# A minibinder against the loop and strands of a WGR domain protein

A phenylalanine on a short loop, flanked by a leucine, is the most distinctive residue of this binding site. Beside it, strands present small, nonpolar and acidic side chains. The target is a WGR domain-containing protein from an Acidisphaera species, possibly a single domain of that protein, and the binder is a helical protein of 72 residues. All structures and effects on binding described here are computed, and none is measured.

Target sequence: MTSLSIKLEARSPAHRCHRAYEIAVSADLFGAWLVEMSYGRIGALVRTKARSFSTADAAAAEVKACMRKRASAPRRIGVAYRLKSAAQHGDWHWPDLDERLCAWFPRSGNAPSCHDFT

Starting binder: NEEIEMLHRRFMEIYPTLPERMQRRFKERNAKRMSKEQREGMKKYLRENPEKLSPGMRAFLKAIDAVDAAEQ

Predicted starting complex, target first:
Amino acid sequence: MTSLSIKLEARSPAHRCHRAYEIAVSADLFGAWLVEMSYGRIGALVRTKARSFSTADAAAAEVKACMRKRASAPRRIGVAYRLKSAAQHGDWHWPDLDERLCAWFPRSGNAPSCHDFT
Amino acid sequence: NEEIEMLHRRFMEIYPTLPERMQRRFKERNAKRMSKEQREGMKKYLRENPEKLSPGMRAFLKAIDAVDAAEQ
Repeated sequence: MTSLSIKLEARSPAHRCHRAYEIAVSADLFGAWLVEMSYGRIGALVRTKARSFSTADAAAAEVKACMRKRASAPRRIGVAYRLKSAAQHGDWHWPDLDERLCAWFPRSGNAPSCHDFT
Repeated sequence: NEEIEMLHRRFMEIYPTLPERMQRRFKERNAKRMSKEQREGMKKYLRENPEKLSPGMRAFLKAIDAVDAAEQ
């Protein structure tokens, strides 16, 4: 069984920013990989998008692109996304996920918790 | 039918592991990916094997029925 889940938040009262971003990957019944993104205000992620990819590598590339976009937030909007959670299991395997997430989303005063990476 | 048994097994392996939001999208997308023959075969299989009908599988059949209705 395979899955990936990453949750990010960007909070800044000074910039009036209260955003959340979630991305998840799962295998489907036909050997494809579903990537689902959800975003909006914290507590109200009303916008969603889903894309299907024929390979895990293609799905991982989409996830990496989405994460790089979120990592550019300090330059674009002046507020950094913070990692809330990340988990992966099953046949989905991204061996340097934790290191990459920490590089993209530098820690604030609260360290993110990364769990279930096997 | 060997194909239908495989699709049922894969559903039962994947669906319970998904977060609730992903469960909804999973059943909707896979119902649309199934051919008409696969959808009819799944309905027949579950009628003939009621012990294999879980709450998740019941929800999947509703998504299948919605696809059938949209194709009419």

The binder's second helix initially runs from the target's Glu22 and Glu36 to its Asp28, Leu29 and Phe30, while the first helix reaches that same loop and the target's Met1. Each mutant is compared with the template, the best design so far, beginning with the starting binder.

## Facing the target's loops

Changing the binder's Gln38 to His is predicted to weaken binding greatly. This third-helix glutamine only grazes the target's Phe30, and the mutant cannot be placed reliably. So slight a contact does not explain the loss.

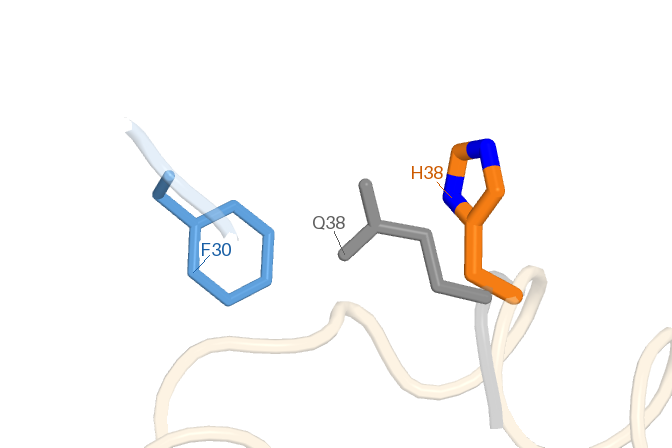
Gln38 to His, overlaid on the template's pose near the target's Phe30, with the old side chain gray, the new one orange and target residues blue. Only one of the repeated predictions is pictured each time, with dashes for its possible hydrogen bonds; only those that persist from model to model count as bonds in the text.

With Asn30 to Arg, in the second helix, computed binding goes down. The asparagine hydrogen-bonds to the backbone of the target's Leu29 and rests against its Leu29 and Phe30. The mutant's pose is uncertain, but arginine may be too long for this close approach.

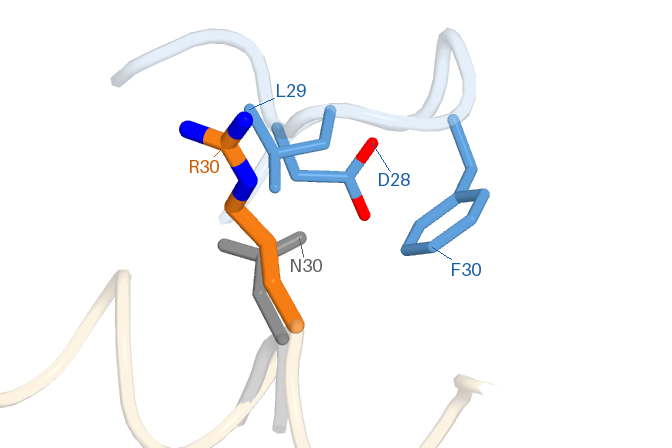
Asn30 to Arg, overlaid on the template's pose beside the target's Asp28, Leu29 and Phe30.

The predicted effect of Arg10 to Lys is negative. From the first helix, the arginine also hydrogen-bonds to the target's Leu29 backbone. Lysine keeps the charge yet yields no dependable pose, suggesting that the reach and shape of the guanidinium group matter.

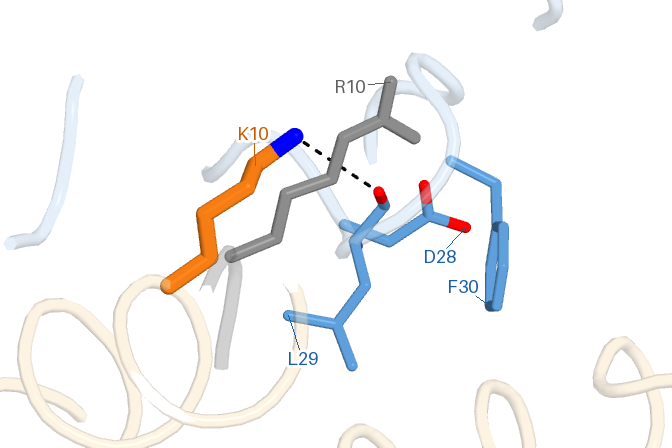
Arg10 to Lys beside the target's Asp28, Leu29 and Phe30.

Glu13 to Tyr is computed to be strongly unfavorable. The glutamate, in the first helix, merely brushes the target's Met1, and the mutant's placement is unresolved. The contacts offer no clear cause.

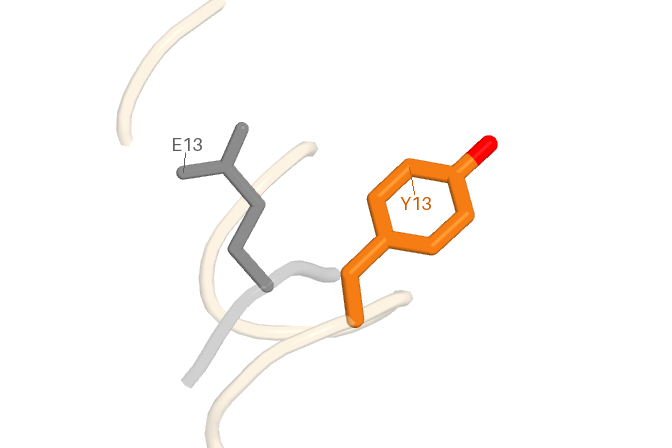
Glu13 to Tyr, overlaid on the template's pose, with no target residue near enough to draw.

## The strand surface and the target's Leu29

The Met22 to Ile mutant is predicted to bind far more weakly. In the second helix, the methionine lies against the target's Ala24 and Glu36. No reliable pose emerges with isoleucine, whose branch next to the backbone may fit this surface poorly.

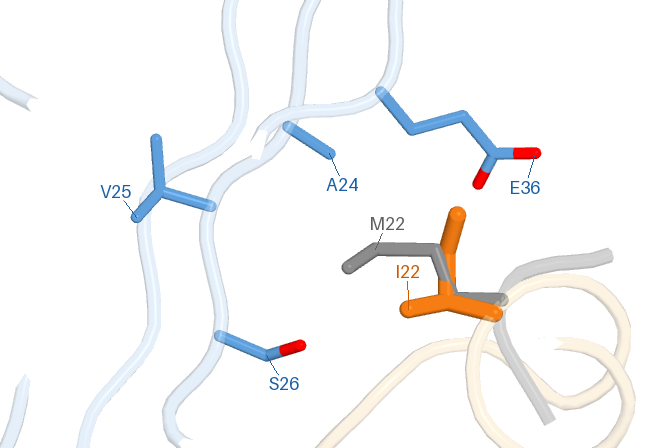
Met22 to Ile, overlaid on the template's pose by the target's Ala24, Val25, Ser26 and Glu36.

Asn30 to Ile is predicted to weaken binding. An isoleucine side chain cannot replace the asparagine's hydrogen bond to the target's Leu29 backbone, a plausible cause, although the mutant's position is in doubt.

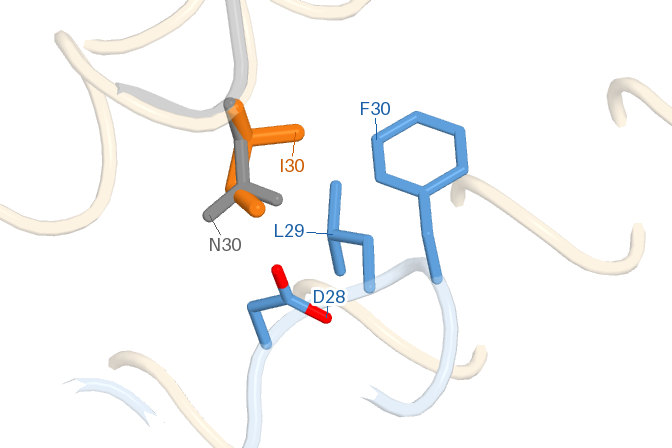
Asn30 to Ile, overlaid on the template's pose at the target's Asp28, Leu29 and Phe30.

Computed binding goes down sharply with Arg10 to Leu, and the complex is poorly defined. Leucine might seem suited to a greasy loop, but the arginine's partner there is the target's polar Leu29 backbone, to which a leucine side chain offers no donor.

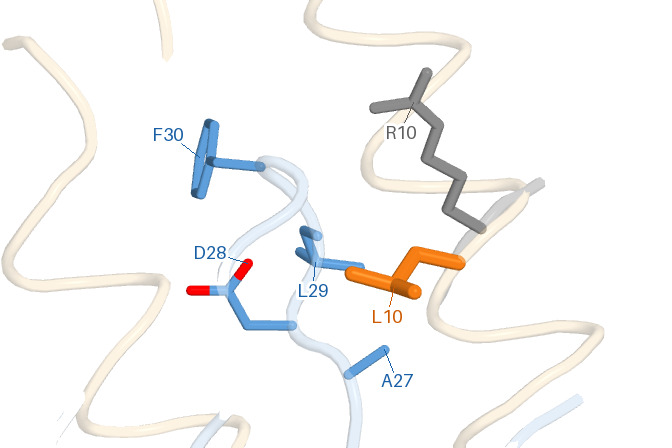
Arg10 to Leu, overlaid on the template's pose near the target's Ala27 through Phe30.

Phe60 to Met leaves computed binding about level. The fourth-helix phenylalanine leans on the target's Leu29, which methionine scarcely reaches, and the binder's Ile14 loses touch with the target's Met1. Neither contact appears essential, and the template keeps Phe60.

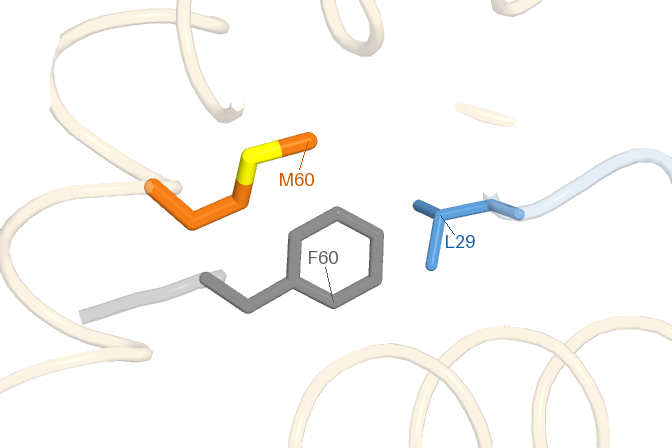
Phe60 to Met next to the target's Leu29.

For Met22 to Tyr, the predicted effect is neutral. Tyrosine preserves the contacts with the target's Ala24 and Glu36 and adds a hydrogen bond to its Ser38. At the target's Met1, the binder's Thr17 gains a backbone hydrogen bond while Ile14 loses contact. Since a large ring fits, isoleucine's difficulty is probably shape rather than bulk. Met22 stays.

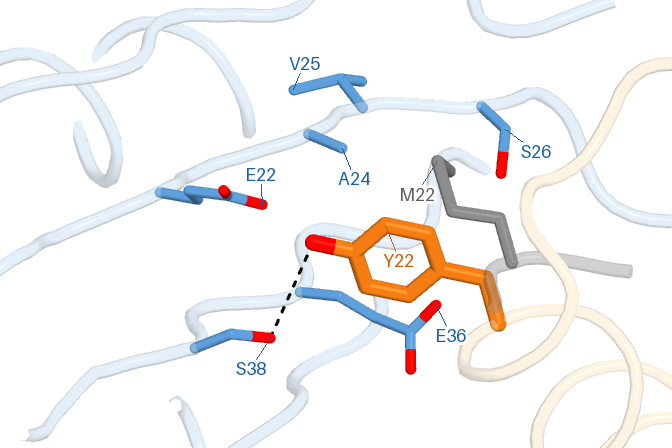
Met22 to Tyr among target residues including Ala24, Glu36 and Ser38.

Asn30 to Gln is computed to be unfavorable. The amide survives but extends one carbon farther, and the pose becomes uncertain. The hydrogen bond to the target's Leu29 backbone seems to need the right length as well as the right chemistry.

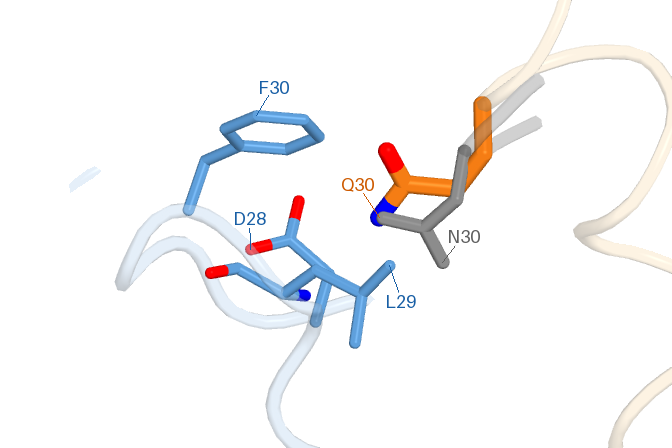
Asn30 to Gln, overlaid on the template's pose alongside the target's Asp28, Leu29 and Phe30.

With Arg10 to His, the binder is predicted to bind more weakly. Histidine can donate a hydrogen bond but may fall short of the target's Leu29 backbone. As with lysine and leucine, no trustworthy pose is available to confirm the cause.

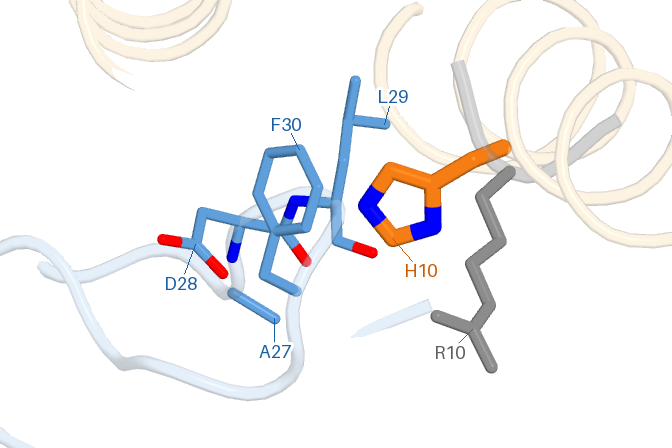
Arg10 to His, overlaid on the template's pose close to the target's Ala27 through Phe30.

## Around the target's Asp28 and Ser26

Arg33 to Lys is predicted to strengthen binding, and this mutant becomes the template. At this second-helix position, both side chains form a salt bridge with the target's Asp28 and lie against its Phe30. Elsewhere, the binder's Thr17 shifts from the target's Met1 to its His89. The slimmer lysine may fit more easily, though the contacts do not establish why it is preferred.

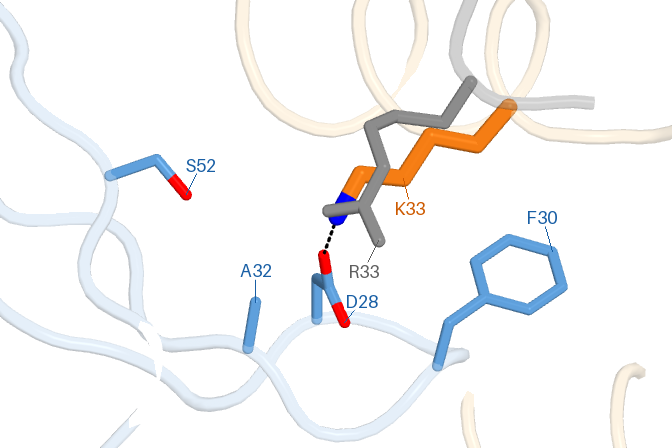
Arg33 to Lys with the target's Asp28, Phe30, Ala32 and Ser52.

Leu18 to Glu has a strongly negative predicted effect. The leucine, in the loop between the first two helices, sits against the target's Ser26. The mutant cannot be positioned with confidence, but a carboxylate could be costly to bury there, particularly on an already acidic face.

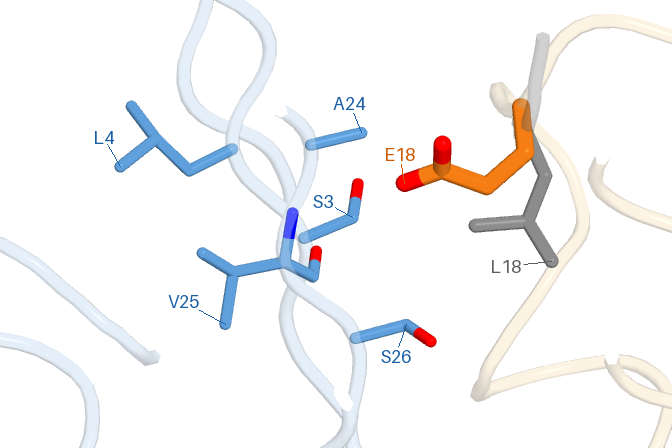
Leu18 to Glu, overlaid on the template's pose near target residues including Ser3, Ala24 and Ser26.

On changing Lys33 to Met, computed binding goes down. Methionine still touches the target's Phe30 but gives up the salt bridge to its Asp28. The binder's Glu13 and Thr17 gain hydrogen bonds to the target's Met1 backbone, while Thr17 leaves the target's Ser3 and His89, and the binder's Arg25 no longer rests on the target's Glu36. As both arginine and lysine form the bridge, the missing charge is the likeliest cause. Lys33 is retained.

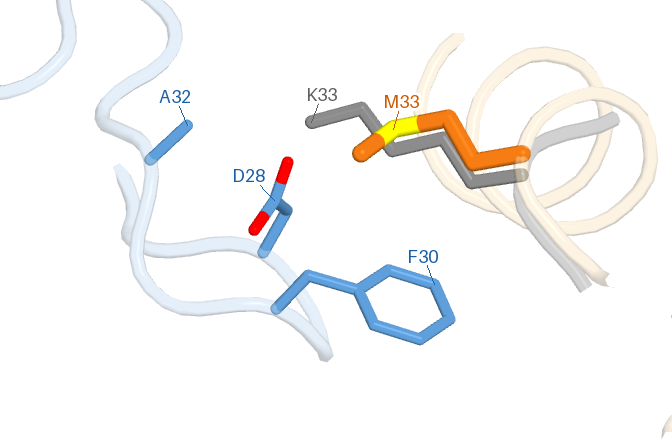
Lys33 to Met beside the target's Asp28, Phe30 and Ala32.

The Arg29 to His mutant is predicted to bind much more tightly and becomes the template, with Lys33 carried along. The second-helix arginine lies against the target's Leu34. Histidine keeps that contact and also rests on the target's Asp28 and hydrogen-bonds to it, so a compact polar ring appears to suit both neighbors. The binder's Met22 additionally reaches the target's Ser26, and Thr17 returns from the target's Ser3 and His89 to its Met1.

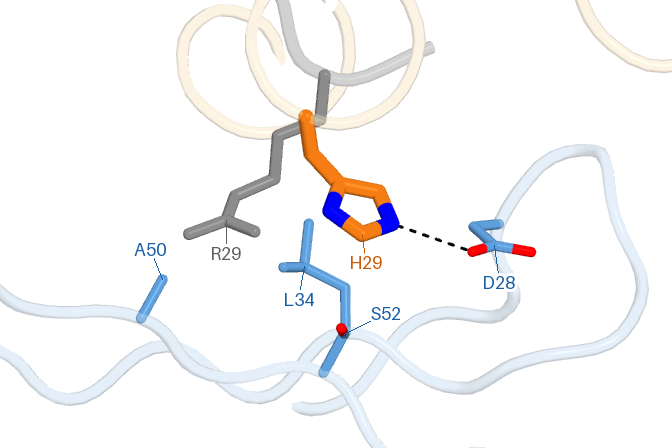
Arg29 to His with the target's Asp28, Leu34, Ala50 and Ser52.

## The loop backbone and the first helix

Asn30 to Phe is computed to be highly unfavorable. In this template the asparagine still touches the target's Leu29 and hydrogen-bonds to its backbone. Phenylalanine lacks a side-chain donor and probably crowds the loop, though the mutant's pose is unreliable.

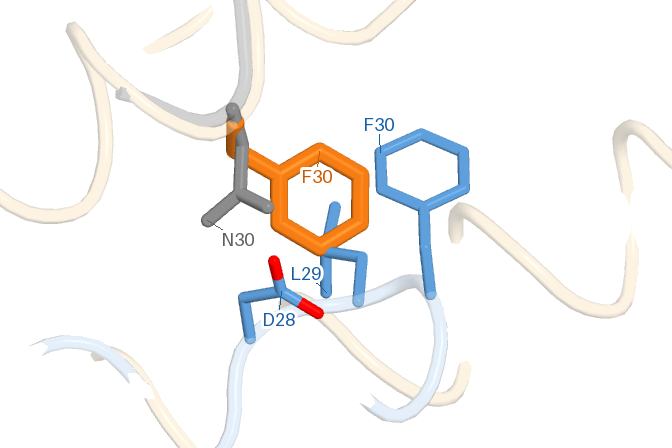
Asn30 to Phe, overlaid on the template's pose against the target's Asp28, Leu29 and Phe30.

Tyr15 to His makes little difference to computed binding. Neither residue at this first-helix position holds a lasting contact with the target. The binder's Arg25 stops resting against the target's Thr48 and Lys49 at no evident cost, and the template keeps Tyr15.

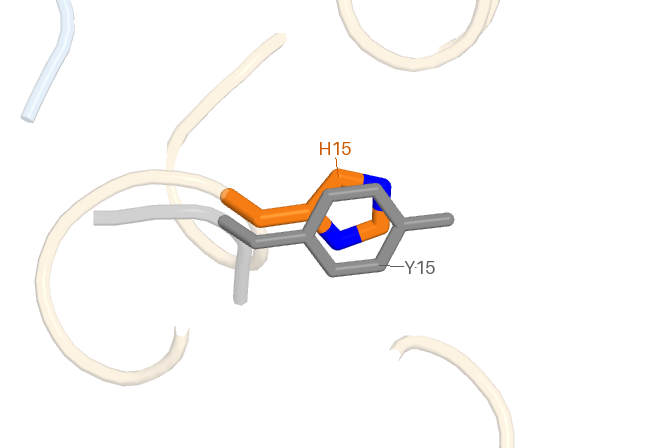
Tyr15 to His, with no target residue close enough to be shown.

## What the target wants from a binder

The best design carries Arg33 to Lys and Arg29 to His. It is predicted to bind far more tightly than the starting binder, with a confidently modelled interface.

Final binder: NEEIEMLHRRFMEIYPTLPERMQRRFKEHNAKKMSKEQREGMKKYLRENPEKLSPGMRAFLKAIDAVDAAEQ

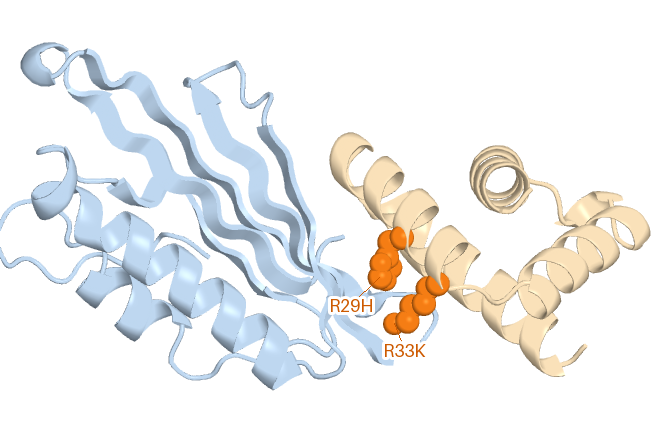
The final complex, with the target pale blue, the binder pale orange and the side chains changed from the start as orange spheres.

The predictions favor precisely sized hydrogen-bond donors for the target's Leu29 backbone: arginine at binder position 10 and asparagine at 30. At the target's Asp28, they favor histidine at binder position 29 and a positive charge at 33, preferably lysine. Binder position 22 accepts methionine or tyrosine over the strands, and leucine is preferred to glutamate at 18.

Other modelled contacts are untested by mutation. The binder's Leu7, Phe11, Phe26 and Met34 cover the target's Leu29 and Phe30, its Arg21 forms salt bridges with the target's Glu22 and Glu36, and its Arg25 hydrogen-bonds to the target's Thr48. Binder positions 15 and 60 tolerate histidine and methionine, respectively.

The predictions argue against replacing the binder's Arg10 or Asn30, even conservatively, and against isoleucine at 22, an acid at 18 or loss of the charge at 33. They also disfavor tyrosine at 13 and histidine at 38, so a position with little target contact is not necessarily free to change.